Sequence changes in an antibody Fv designed against a sulfate transporter

The target is a sulfate transporter from a Deltaproteobacteria bacterium.

Target sequence: MDIYRDDNNNIVIKGPLTVTEIETTYSRLEGLLEQLANNVVVDLSGVEEIDTTGLQLLLSLKKTAEKSGSFYMKNLSKPVKEAIQLSALEHVLEENIA

Starting Fv, numbered sequentially along each chain: VH: EVQLVESGAEVVKPGASVKMSCKASGYNFTKGFMHWIKQTPGQGLEWIGAILPAKDYTSYTQKFKVKATLTSDKSSSTAYMQLSSLTSEDSAVYFCARAIIREGELRMYWGQGTSVTVSS VL: DIVMTQSPASLTVSLGQRATISCRASKSFFEFLGIIIHWYQQRPGQPPKLLIYLNDDLASGVPARFNGSGSGTDFTLNIHPVEEEDAATYYCQHIFEFPLTFGSGTKLEIK

The two are predicted to dock like this:
Amino acid sequence: MDIYRDDNNNIVIKGPLTVTEIETTYSRLEGLLEQLANNVVVDLSGVEEIDTTGLQLLLSLKKTAEKSGSFYMKNLSKPVKEAIQLSALEHVLEENIA
Amino acid sequence: EVQLVESGAEVVKPGASVKMSCKASGYNFTKGFMHWIKQTPGQGLEWIGAILPAKDYTSYTQKFKVKATLTSDKSSSTAYMQLSSLTSEDSAVYFCARAIIREGELRMYWGQGTSVTVSS
Amino acid sequence: DIVMTQSPASLTVSLGQRATISCRASKSFFEFLGIIIHWYQQRPGQPPKLLIYLNDDLASGVPARFNGSGSGTDFTLNIHPVEEEDAATYYCQHIFEFPLTFGSGTKLEIK
């Protein structure tokens, strides 16, 4: 699991977004979000596995980011797109796909 | 405008089956889940299941997996629920419901309800 | 399945006072993520109406006297000040994972 900001100030996530990694992922993201002023863009190209806990994390990022700006997800892999579409969260996360 | 129009009330005998419909208009029918909810007097709301028409994917509460069958017809923008082997415990109002994001806000649309009465 | 426990089953509140309705989910893996819920209002003979979505976001057209709060597995709907049109039954529902179970409901009466 690797999380960092790229040269365009996007948050890049590499590795699975599942229950096993979620505490570490959340802790790292919390630190990165404190440094962001307004709009949050998350690059999910490196995420090929996601479970319900990972989807819940994405929703948590949305709610946090939208208090002061905007939230978008980009470069979703096919498994991530399908997980969103088949989840109870599809109707709240779909608007955030860039 | 978004509308969900359900089929009319049913009075049926124990052991029979009933199939009710929910016709949708004003949005893209196939792009999200249609949900079905049972309401009995005094027992509140029970989530039965949902169907995603674009993928023919369904999910059910375990209690309803044998009782209910969800289907859809994309060409008519209509969702269906069939209840089988009816008993008096199936007497209820059945709602279809859909969540849609519009103008950045979540909106919920409900059908008017289909009343099913199982009597001998 | 996640069980939503709602309390009280009924309450009576004086006009202009505060009504407080609680909802608790039976399951949480992580407190920092929590469960995601909606709140609904239902008047007799009508379908439910969305009041609050995603724990604390007000639905369109819902007055600011409705407030959702809570985190983890414990959530509260507050209505302050209570008005006559608030007499209804209120339900919580989690939307975390299928099946999307409802609480048992709270009937609010105004005296």
């Amino acid at each position: 699991m690797d999380i960092y900001r790229d040269d365009n100030n996007n948050i890049v996530i590499k590795g699975p977004l599942t229950v096993t990694e979620i505490e570490t992922t959340y802790s790292r993201l919390e630190g990165l979000l404190e440094q962001l002023a307004n709009n949050v863009v998350v690059d999910l190209s490196g995420v090929e596995e996601i479970d319900t806990t990972g989807l819940q994390l994405l929703l948590s990022l949305k709610k946090t980011a939208e208090k002061s700006g905007s939230f978008y997800m980009k470069n979703l892999s096919k498994p991530v797109k399908e997980a969103i579409q088949l989840s109870a969260l599809e109707h709240v996360l779909e608007e955030n796909i860039a | 405008e978004v509308q969900l129009v359900e089929s009319g009330a049913e009075v049926v005998k124990p052991g029979a089956s009933v199939k009710m419909s929910c016709k949708a208009s004003g949005y893209n029918f196939t792009k999200g889940f249609m949900h079905w909810i049972k309401q009995t007097p005094g027992q509140g709301l029970e989530w039965i299941g949902a169907i995603l028409p674009a993928k023919d994917y369904t999910s059910y509460t375990q209690k309803f997996k044998v009782k209910a069958t969800l289907t859809s017809d994309k060409s008519s923008s209509t969702a269906y629920m069939q209840l089988s082997s009816l008993t008096s415990e199936d007497s209820a109002v059945y709602f279809c419901a859909r969540a849609i994001i519009r103008e950045g806000e979540l909106r919920m649309y409900w059908g008017q309800g289909t009343s099913v009465t199982v009597s001998s | 399945d996640i069980v939503m426990t709602q309390s009280p089953a009924s309450l009576t509140v004086s006009l202009g006072q505060r009504a407080t309705i609680s909802c608790r989910a039976s399951k949480s893996f992580f407190e920092f993520l929590g469960i995601i819920i909606h709140w609904y209002q239902q008047r007799p003979g009508q379908p439910p109406k969305l009041l609050i979505y995603l724990n604390d976001d007000l639905a369109s057209g819902v007055p600011a006297r409705f407030n959702g709060s809570g985190s983890g597995t414990d959530f509260t709907l507050n209505i302050h000040p209570v008005e006559e049109e608030d007499a209804a039954t209120y339900y919580c529902q989690h939307i975390f994972e299928f099946p999307l179970t409802f609480g048992s409901g709270t009937k609010l009466e105004i005296k």

All structures and binding outcomes here are computational predictions, and none comes from an experiment.

The first design has threonine in place of heavy-chain Gly104, which grazes target Glu95, and serine in place of light-chain Asp56, which forms a salt bridge with target Lys63. Judge it against the starting Fv, the initial reference: does predicted binding drop?

Result: Yes, it drops, and both changes are discarded. No reliable bound structure emerges. Losing the charge opposite Lys63 is a plausible cause, but so is replacing a flexible loop glycine.

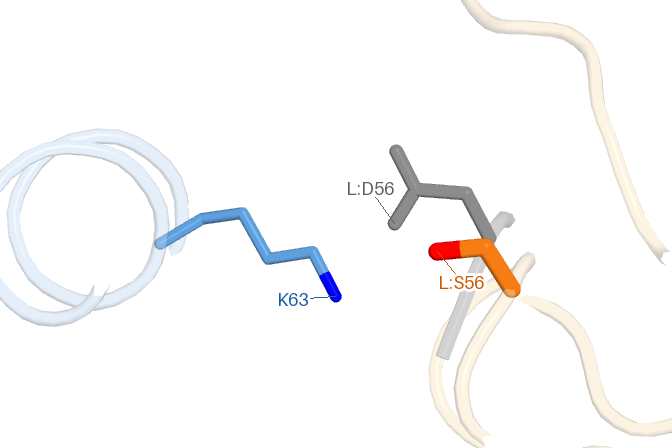
Serine (orange) in place of light-chain Asp56 (gray), with target Lys63 (blue). Throughout, dashed lines are the polar contacts of just the one model drawn; a bond that most other predictions lack is treated as absent in the text.

Heavy-chain Ile100, in CDR-H3, has no consistent contact with the target. What consequence does leucine in its place have for binding?

Result: Predicted binding becomes stronger, and this design becomes the reference. Leucine makes no consistent contact either, so the contacts do not explain the gain.

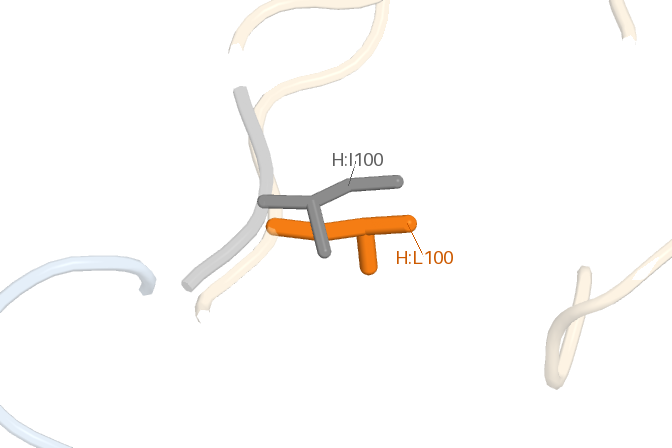
Leucine in place of heavy-chain Ile100, with no target residue near enough to show.

Heavy-chain Leu106 rests against target His91, and light-chain Phe32 against target Ile22, Glu23 and Tyr26. Is threonine in place of Leu106, with proline in place of Phe32, likely to make the binder stickier?

Result: Yes, it is predicted to be stickier, and both changes are kept. Thr106 only brushes target His91 and Val92, and Pro32 retains just Tyr26. Elsewhere, heavy-chain Leu52 gains target Gln85, heavy-chain Ile101 gains Val92, and light-chain Phe30 trades target Val19 and Thr53 for Tyr26. The smaller residues may let their neighbors settle better, though neither can be credited alone.

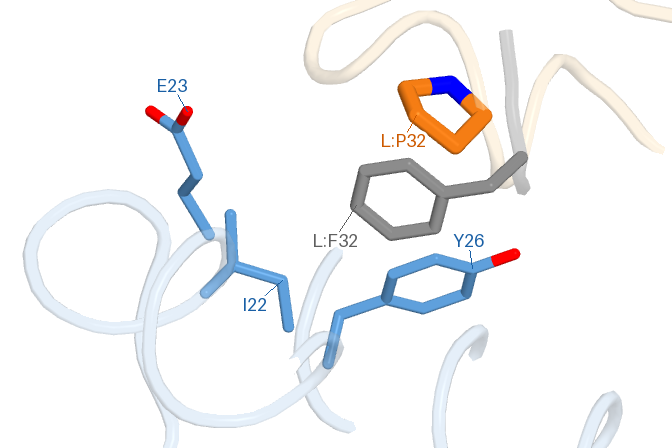
Proline in place of light-chain Phe32, with target Ile22, Glu23 and Tyr26.

Light-chain Phe98, in CDR-L3, lies against target loop residues Ser87 and Ala88. How does methionine in its place alter the interaction?

Result: The modelled interaction is diminished, so Phe98 stays. Methionine scarcely reaches Ala88, and heavy-chain Phe33 loses contact with target Glu90. A flexible side chain probably covers this loop less well than a flat ring.

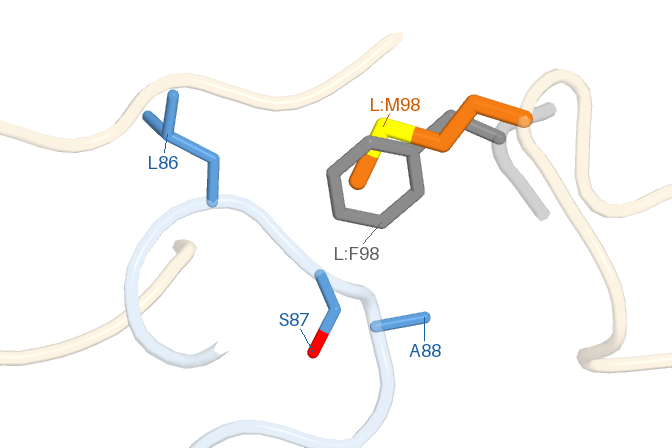
Methionine in place of light-chain Phe98, with target Leu86, Ser87 and Ala88.

Heavy-chain Phe33 contacts target Leu86 and Glu90, while light-chain Phe30 contacts target Ile22, Glu23 and Tyr26. Is a design with valine in place of Phe33 and threonine in place of Phe30 a weaker or stronger partner?

Result: Far weaker, the prediction suggests, and the reference stands. The binder cannot be placed on the target with confidence. Removing both rings probably costs too much nonpolar packing, although the share of each is unknown.

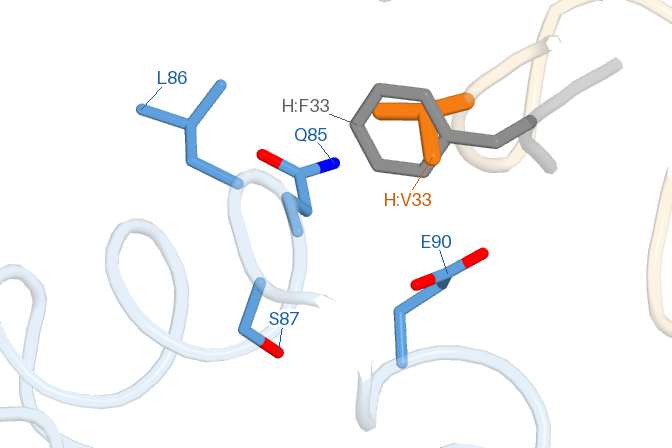
Valine in place of heavy-chain Phe33, with target Gln85, Leu86, Ser87 and Glu90.

Judge the design with isoleucine in place of light-chain Phe98, the ring against target Ser87 and Ala88: does binding drop?

Result: Yes, predicted binding drops sharply, and Phe98 stays. Isoleucine makes only a glancing contact with target Leu86. Together with the methionine result, this suggests that the position needs the ring's shape and reach as well as hydrophobicity.

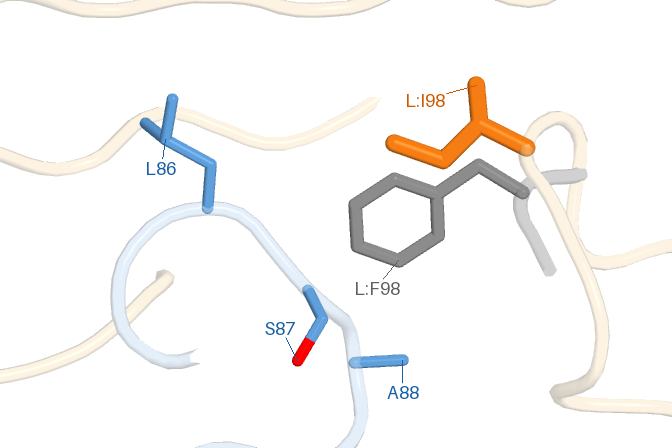
Isoleucine in place of light-chain Phe98, with target Leu86, Ser87 and Ala88.

Heavy-chain Lys55 forms a salt bridge with target Glu82 and leans on target Gln85, while light-chain Asp56 pairs with target Lys63. What consequence does tyrosine in place of both Lys55 and Asp56 have for binding?

Result: Computed binding becomes much weaker, and neither change is kept. Tyr55 hydrogen-bonds to Gln85, and Tyr56 hardly meets Lys63. Heavy-chain Phe33, Leu52 and Ile101 lose target Glu90, Gln85 and Glu95, respectively. Neutral rings probably cannot make up for the lost charge pairing.

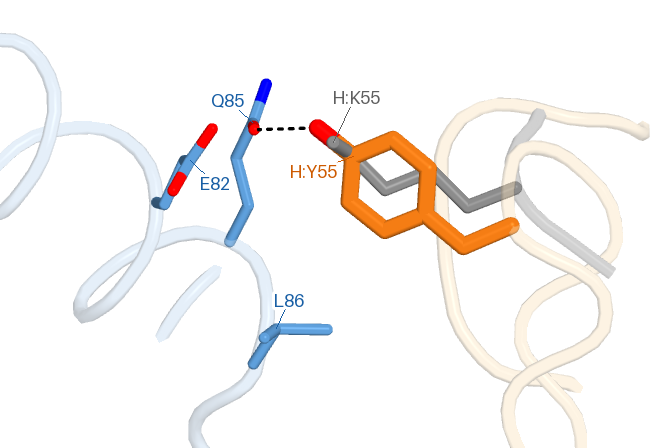
Tyrosine in place of heavy-chain Lys55, with target Glu82, Gln85 and Leu86.

Light-chain Leu54, in CDR-L2, sits against target Leu59 and Lys63 and has a backbone hydrogen bond to the latter. Is aspartate in its place likely to make the binder stickier?

Result: No, predicted binding is about the same, and the reference keeps Leu54. Aspartate preserves the backbone bond but loses the packing. Heavy-chain Ile101 also loses target Val92, and light-chain Leu33 its backbone bond to target Gln56. New contacts may compensate: light-chain Phe30 makes a backbone bond to Gln56, light-chain Phe96 meets target Leu89, and light-chain Glu97 hydrogen-bonds to target Thr52.

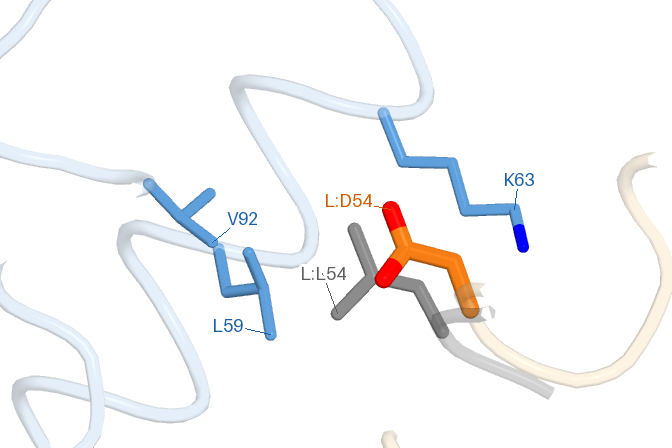
Aspartate in place of light-chain Leu54, with target Leu59, Lys63 and Val92.

Heavy-chain Phe33, in CDR-H1, presses against target Leu86 and Glu90. How does proline in its place alter the interaction?

Result: The predicted interaction is diminished, so Phe33 remains. Proline only skims Glu90, and heavy-chain Lys55 loses its packing against target Gln85. Proline is probably too small to cover Leu86, and it may also reshape the loop.

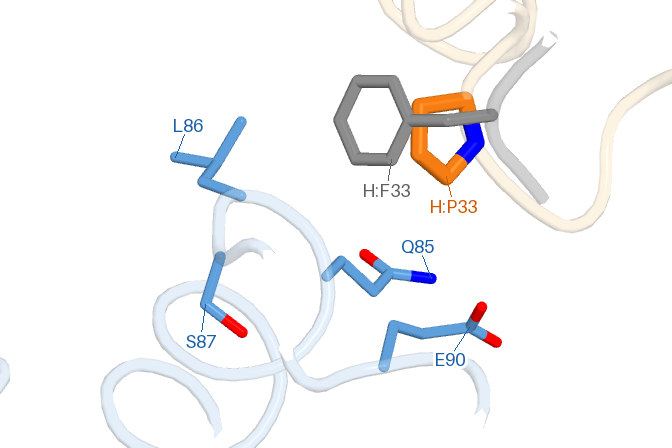
Proline in place of heavy-chain Phe33, with target Gln85, Leu86, Ser87 and Glu90.

Light-chain Ile36, in CDR-L1, touches Gln56 and Leu59 on a target helix. Is the design with threonine in its place a weaker or stronger partner?

Result: Stronger, by prediction, and it becomes the reference. Threonine keeps the Leu59 contact and hydrogen-bonds to Gln56, while light-chain Leu33 and Gly34 lose their backbone bonds to that glutamine. With a hydroxyl and a methyl group, threonine seems suited to this partly polar, partly nonpolar spot.

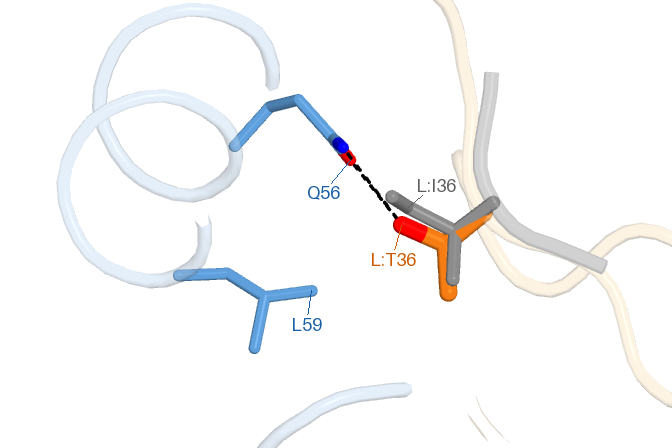
Threonine in place of light-chain Ile36, with target Gln56 and Leu59.

Light-chain Leu33 nestles among target Ile22, Tyr26 and Leu57. Judge the design with glycine in its place: does binding drop?

Result: Yes, modelled binding drops steeply, and Leu33 is retained. Glycine makes only faint contact with target Tyr26 and Ser60. The likely cost is an uncovered hydrophobic patch, perhaps along with a looser loop.

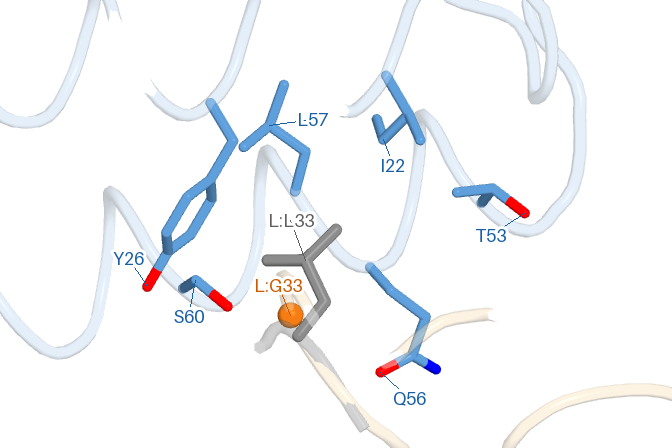
Glycine in place of light-chain Leu33, with target Ile22, Tyr26, Leu57 and Ser60 among the residues shown.

Heavy-chain Leu100 has no lasting target contact, whereas light-chain Phe30 lies across target Ile22, Glu23 and Tyr26. What consequence does phenylalanine in place of Leu100, with leucine in place of Phe30, have for binding?

Result: Predicted binding becomes far weaker, and both changes are set aside. Phe100 just reaches target His91, and Leu30 holds no stable contact. Loss of the Phe30 ring is the likelier cause, in line with the earlier threonine design, but neither design isolates it.

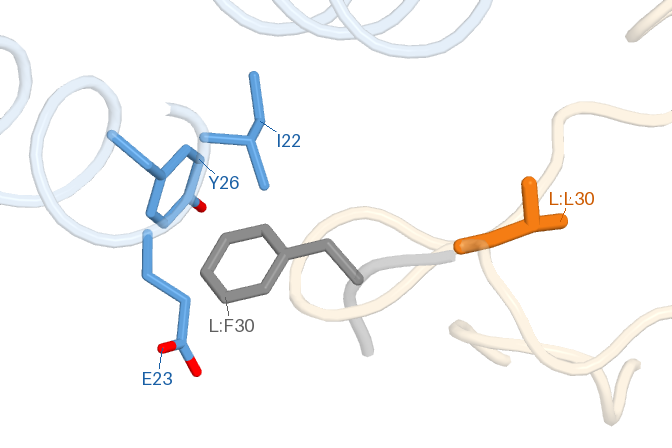
Leucine in place of light-chain Phe30, with target Ile22, Glu23 and Tyr26.

Light-chain Thr36 hydrogen-bonds to target Gln56 and touches target Leu59, and light-chain Ile95 rests on target Leu89. Is valine in place of Thr36, with leucine in place of Ile95, likely to make the binder stickier?

Result: No, it is expected to be less sticky, and the reference stands. Valine keeps Leu59 but has no hydroxyl for Gln56, while Leu95 only grazes target Gln56, Ala88 and Leu89. The missing bond, the looser fit or both could be responsible.

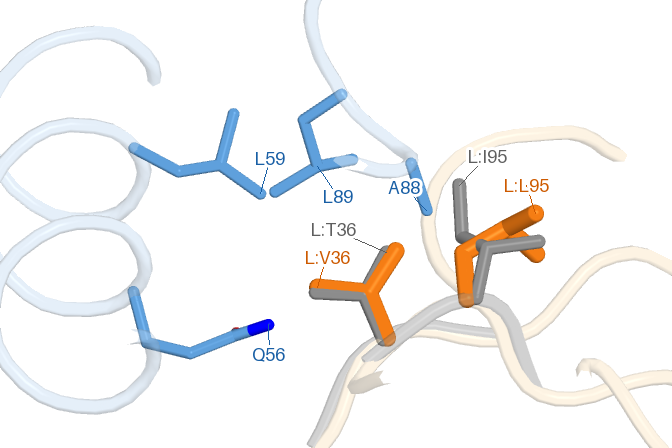
Valine and leucine in place of light-chain Thr36 and Ile95, with target Gln56, Leu59, Ala88 and Leu89.

Light-chain Gly34 makes marginal contact with target Gln56. How does lysine in its place alter the interaction?

Result: The computed interaction is diminished, and Gly34 stays. Lysine's contact with Gln56 is also marginal, so the contacts offer no explanation. The loop may prefer a backbone shape that glycine adopts more easily.

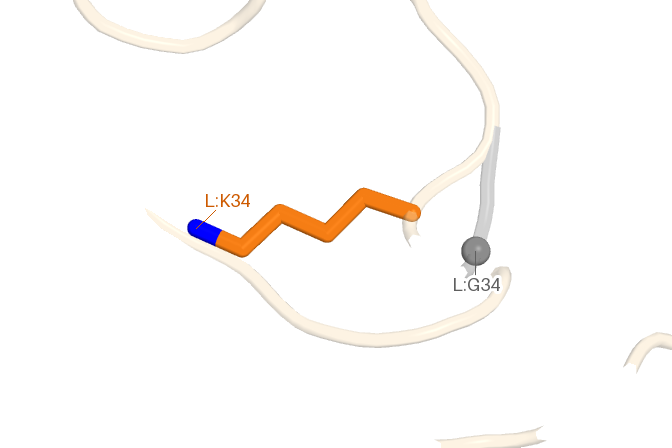
Lysine in place of light-chain Gly34, with no target residue near enough to show.

Heavy-chain Gly32 brushes target Glu90, and light-chain Ile95 sits against target Leu89. Is a design with asparagine in place of Gly32 and phenylalanine in place of Ile95 a weaker or stronger partner?

Result: Much weaker, as modelled, and neither change is kept. The binder shifts on the target, leaving Asn32 without a regular partner and Phe95 only faintly touching target Gln56. The ring may be too bulky beside Leu89, though replacing the glycine could also contribute.

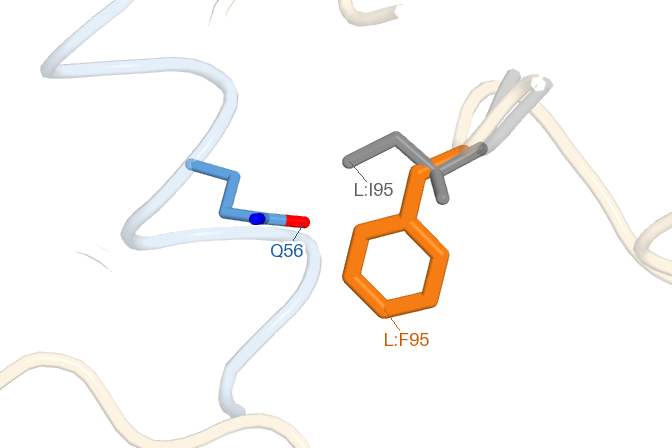
Phenylalanine in place of light-chain Ile95, with target Gln56 and the reference binder overlaid on the new pose.

Heavy-chain Ile101, in CDR-H3, contacts target His91, Val92 and Glu95. Judge the design with proline in its place: does binding drop?

Result: No, predicted binding holds roughly steady, and the reference keeps Ile101. Proline retains only Glu95, but heavy-chain Thr106 now settles against His91, which may offset the loss.

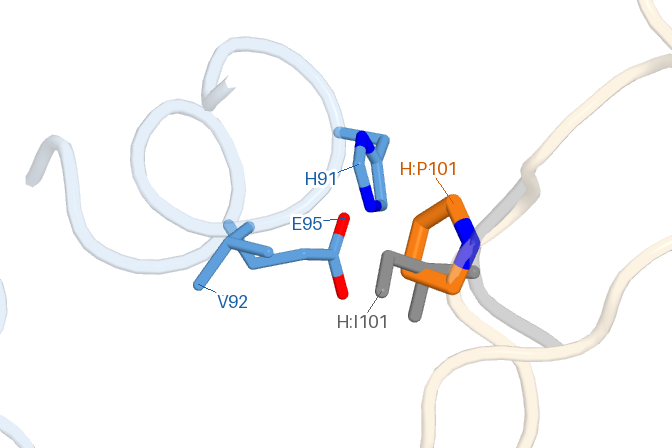
Proline in place of heavy-chain Ile101, with target His91, Val92 and Glu95.

Heavy-chain Arg98 forms a salt bridge with target Glu90, as light-chain Asp56 does with target Lys63. What consequence does lysine in place of Arg98, with glutamate in place of Asp56, have for binding?

Result: Predicted binding becomes stronger, and both changes enter the reference. Lys98 has no persistent target contact, Glu56 keeps the bridge to Lys63, and heavy-chain Thr106 gains packing and a hydrogen bond with target His91. The longer acid may reach Lys63 more comfortably, or CDR-H3 may settle better without arginine, but the two effects cannot be separated.

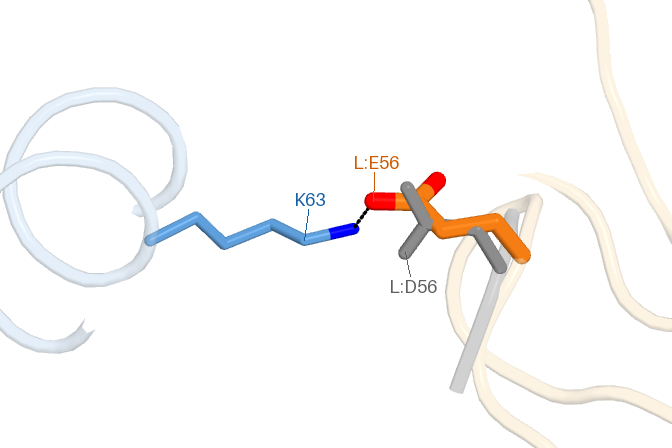
Glutamate in place of light-chain Asp56, with target Lys63.

Heavy-chain Thr106 touches and hydrogen-bonds to target His91, and light-chain Asp57 forms a salt bridge with target Lys63. Is asparagine in place of both Thr106 and Asp57 likely to make the binder stickier?

Result: No, it is predicted to be less sticky, and the reference stands. Neither asparagine engages the target consistently. Light-chain Thr36 switches its hydrogen bond from target Gln56 to Lys63, light-chain Leu54 loses its backbone bond to Lys63, and heavy-chain Ile101 loses target Val92. His91 gains a hydrogen bond with light-chain His38 and packing with light-chain Ile95, which apparently fail to make up for the losses.

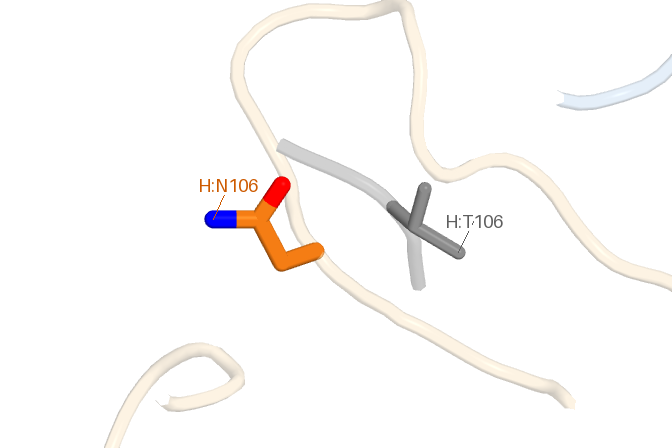
Asparagine in place of heavy-chain Thr106, with the reference binder overlaid on the new pose and no target residue near enough to show.

The best design overall carries heavy-chain Lys98, Leu100 and Thr106 with light-chain Pro32, Thr36 and Glu56. It is predicted to bind far better than the starting Fv, and its interface is modelled with confidence.

Final sequence: VH: EVQLVESGAEVVKPGASVKMSCKASGYNFTKGFMHWIKQTPGQGLEWIGAILPAKDYTSYTQKFKVKATLTSDKSSSTAYMQLSSLTSEDSAVYFCAKALIREGETRMYWGQGTSVTVSS VL: DIVMTQSPASLTVSLGQRATISCRASKSFFEPLGITIHWYQQRPGQPPKLLIYLNEDLASGVPARFNGSGSGTDFTLNIHPVEEEDAATYYCQHIFEFPLTFGSGTKLEIK

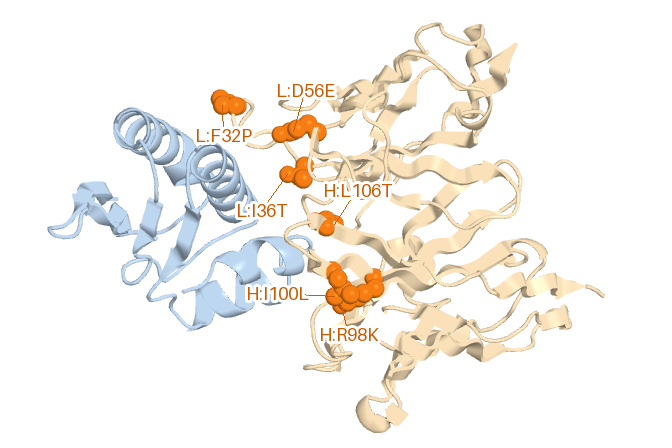
The final complex, with the target pale blue, the binder pale orange and the side chains that differ from the start as orange spheres.

The predictions favor well-fitted hydrophobic side chains on this target's nonpolar patches. Single changes support leucine at light-chain 33 against target Ile22, Tyr26 and Leu57, phenylalanine at light-chain 98 over target Ala88, and phenylalanine at heavy-chain 33 on target Leu86. Paired changes suggest, less firmly, keeping light-chain Phe30 across target Ile22, Glu23 and Tyr26, and light-chain Ile95 against target Leu89.

They also favor matched polar partners, most clearly threonine at light-chain 36 for target Gln56. Evidence from paired changes points to acids at light-chain 56 and 57 for target Lys63, lysine at heavy-chain 55 for target Glu82, and threonine at heavy-chain 106 for target His91. Leucine is preferred to isoleucine at heavy-chain 100 for no visible reason, while light-chain 54 tolerates aspartate and heavy-chain 101 tolerates proline. The predictions argue against shrinking the hydrophobic anchors, neutralizing the partners of target Lys63 and Glu82, or putting lysine in place of light-chain Gly34.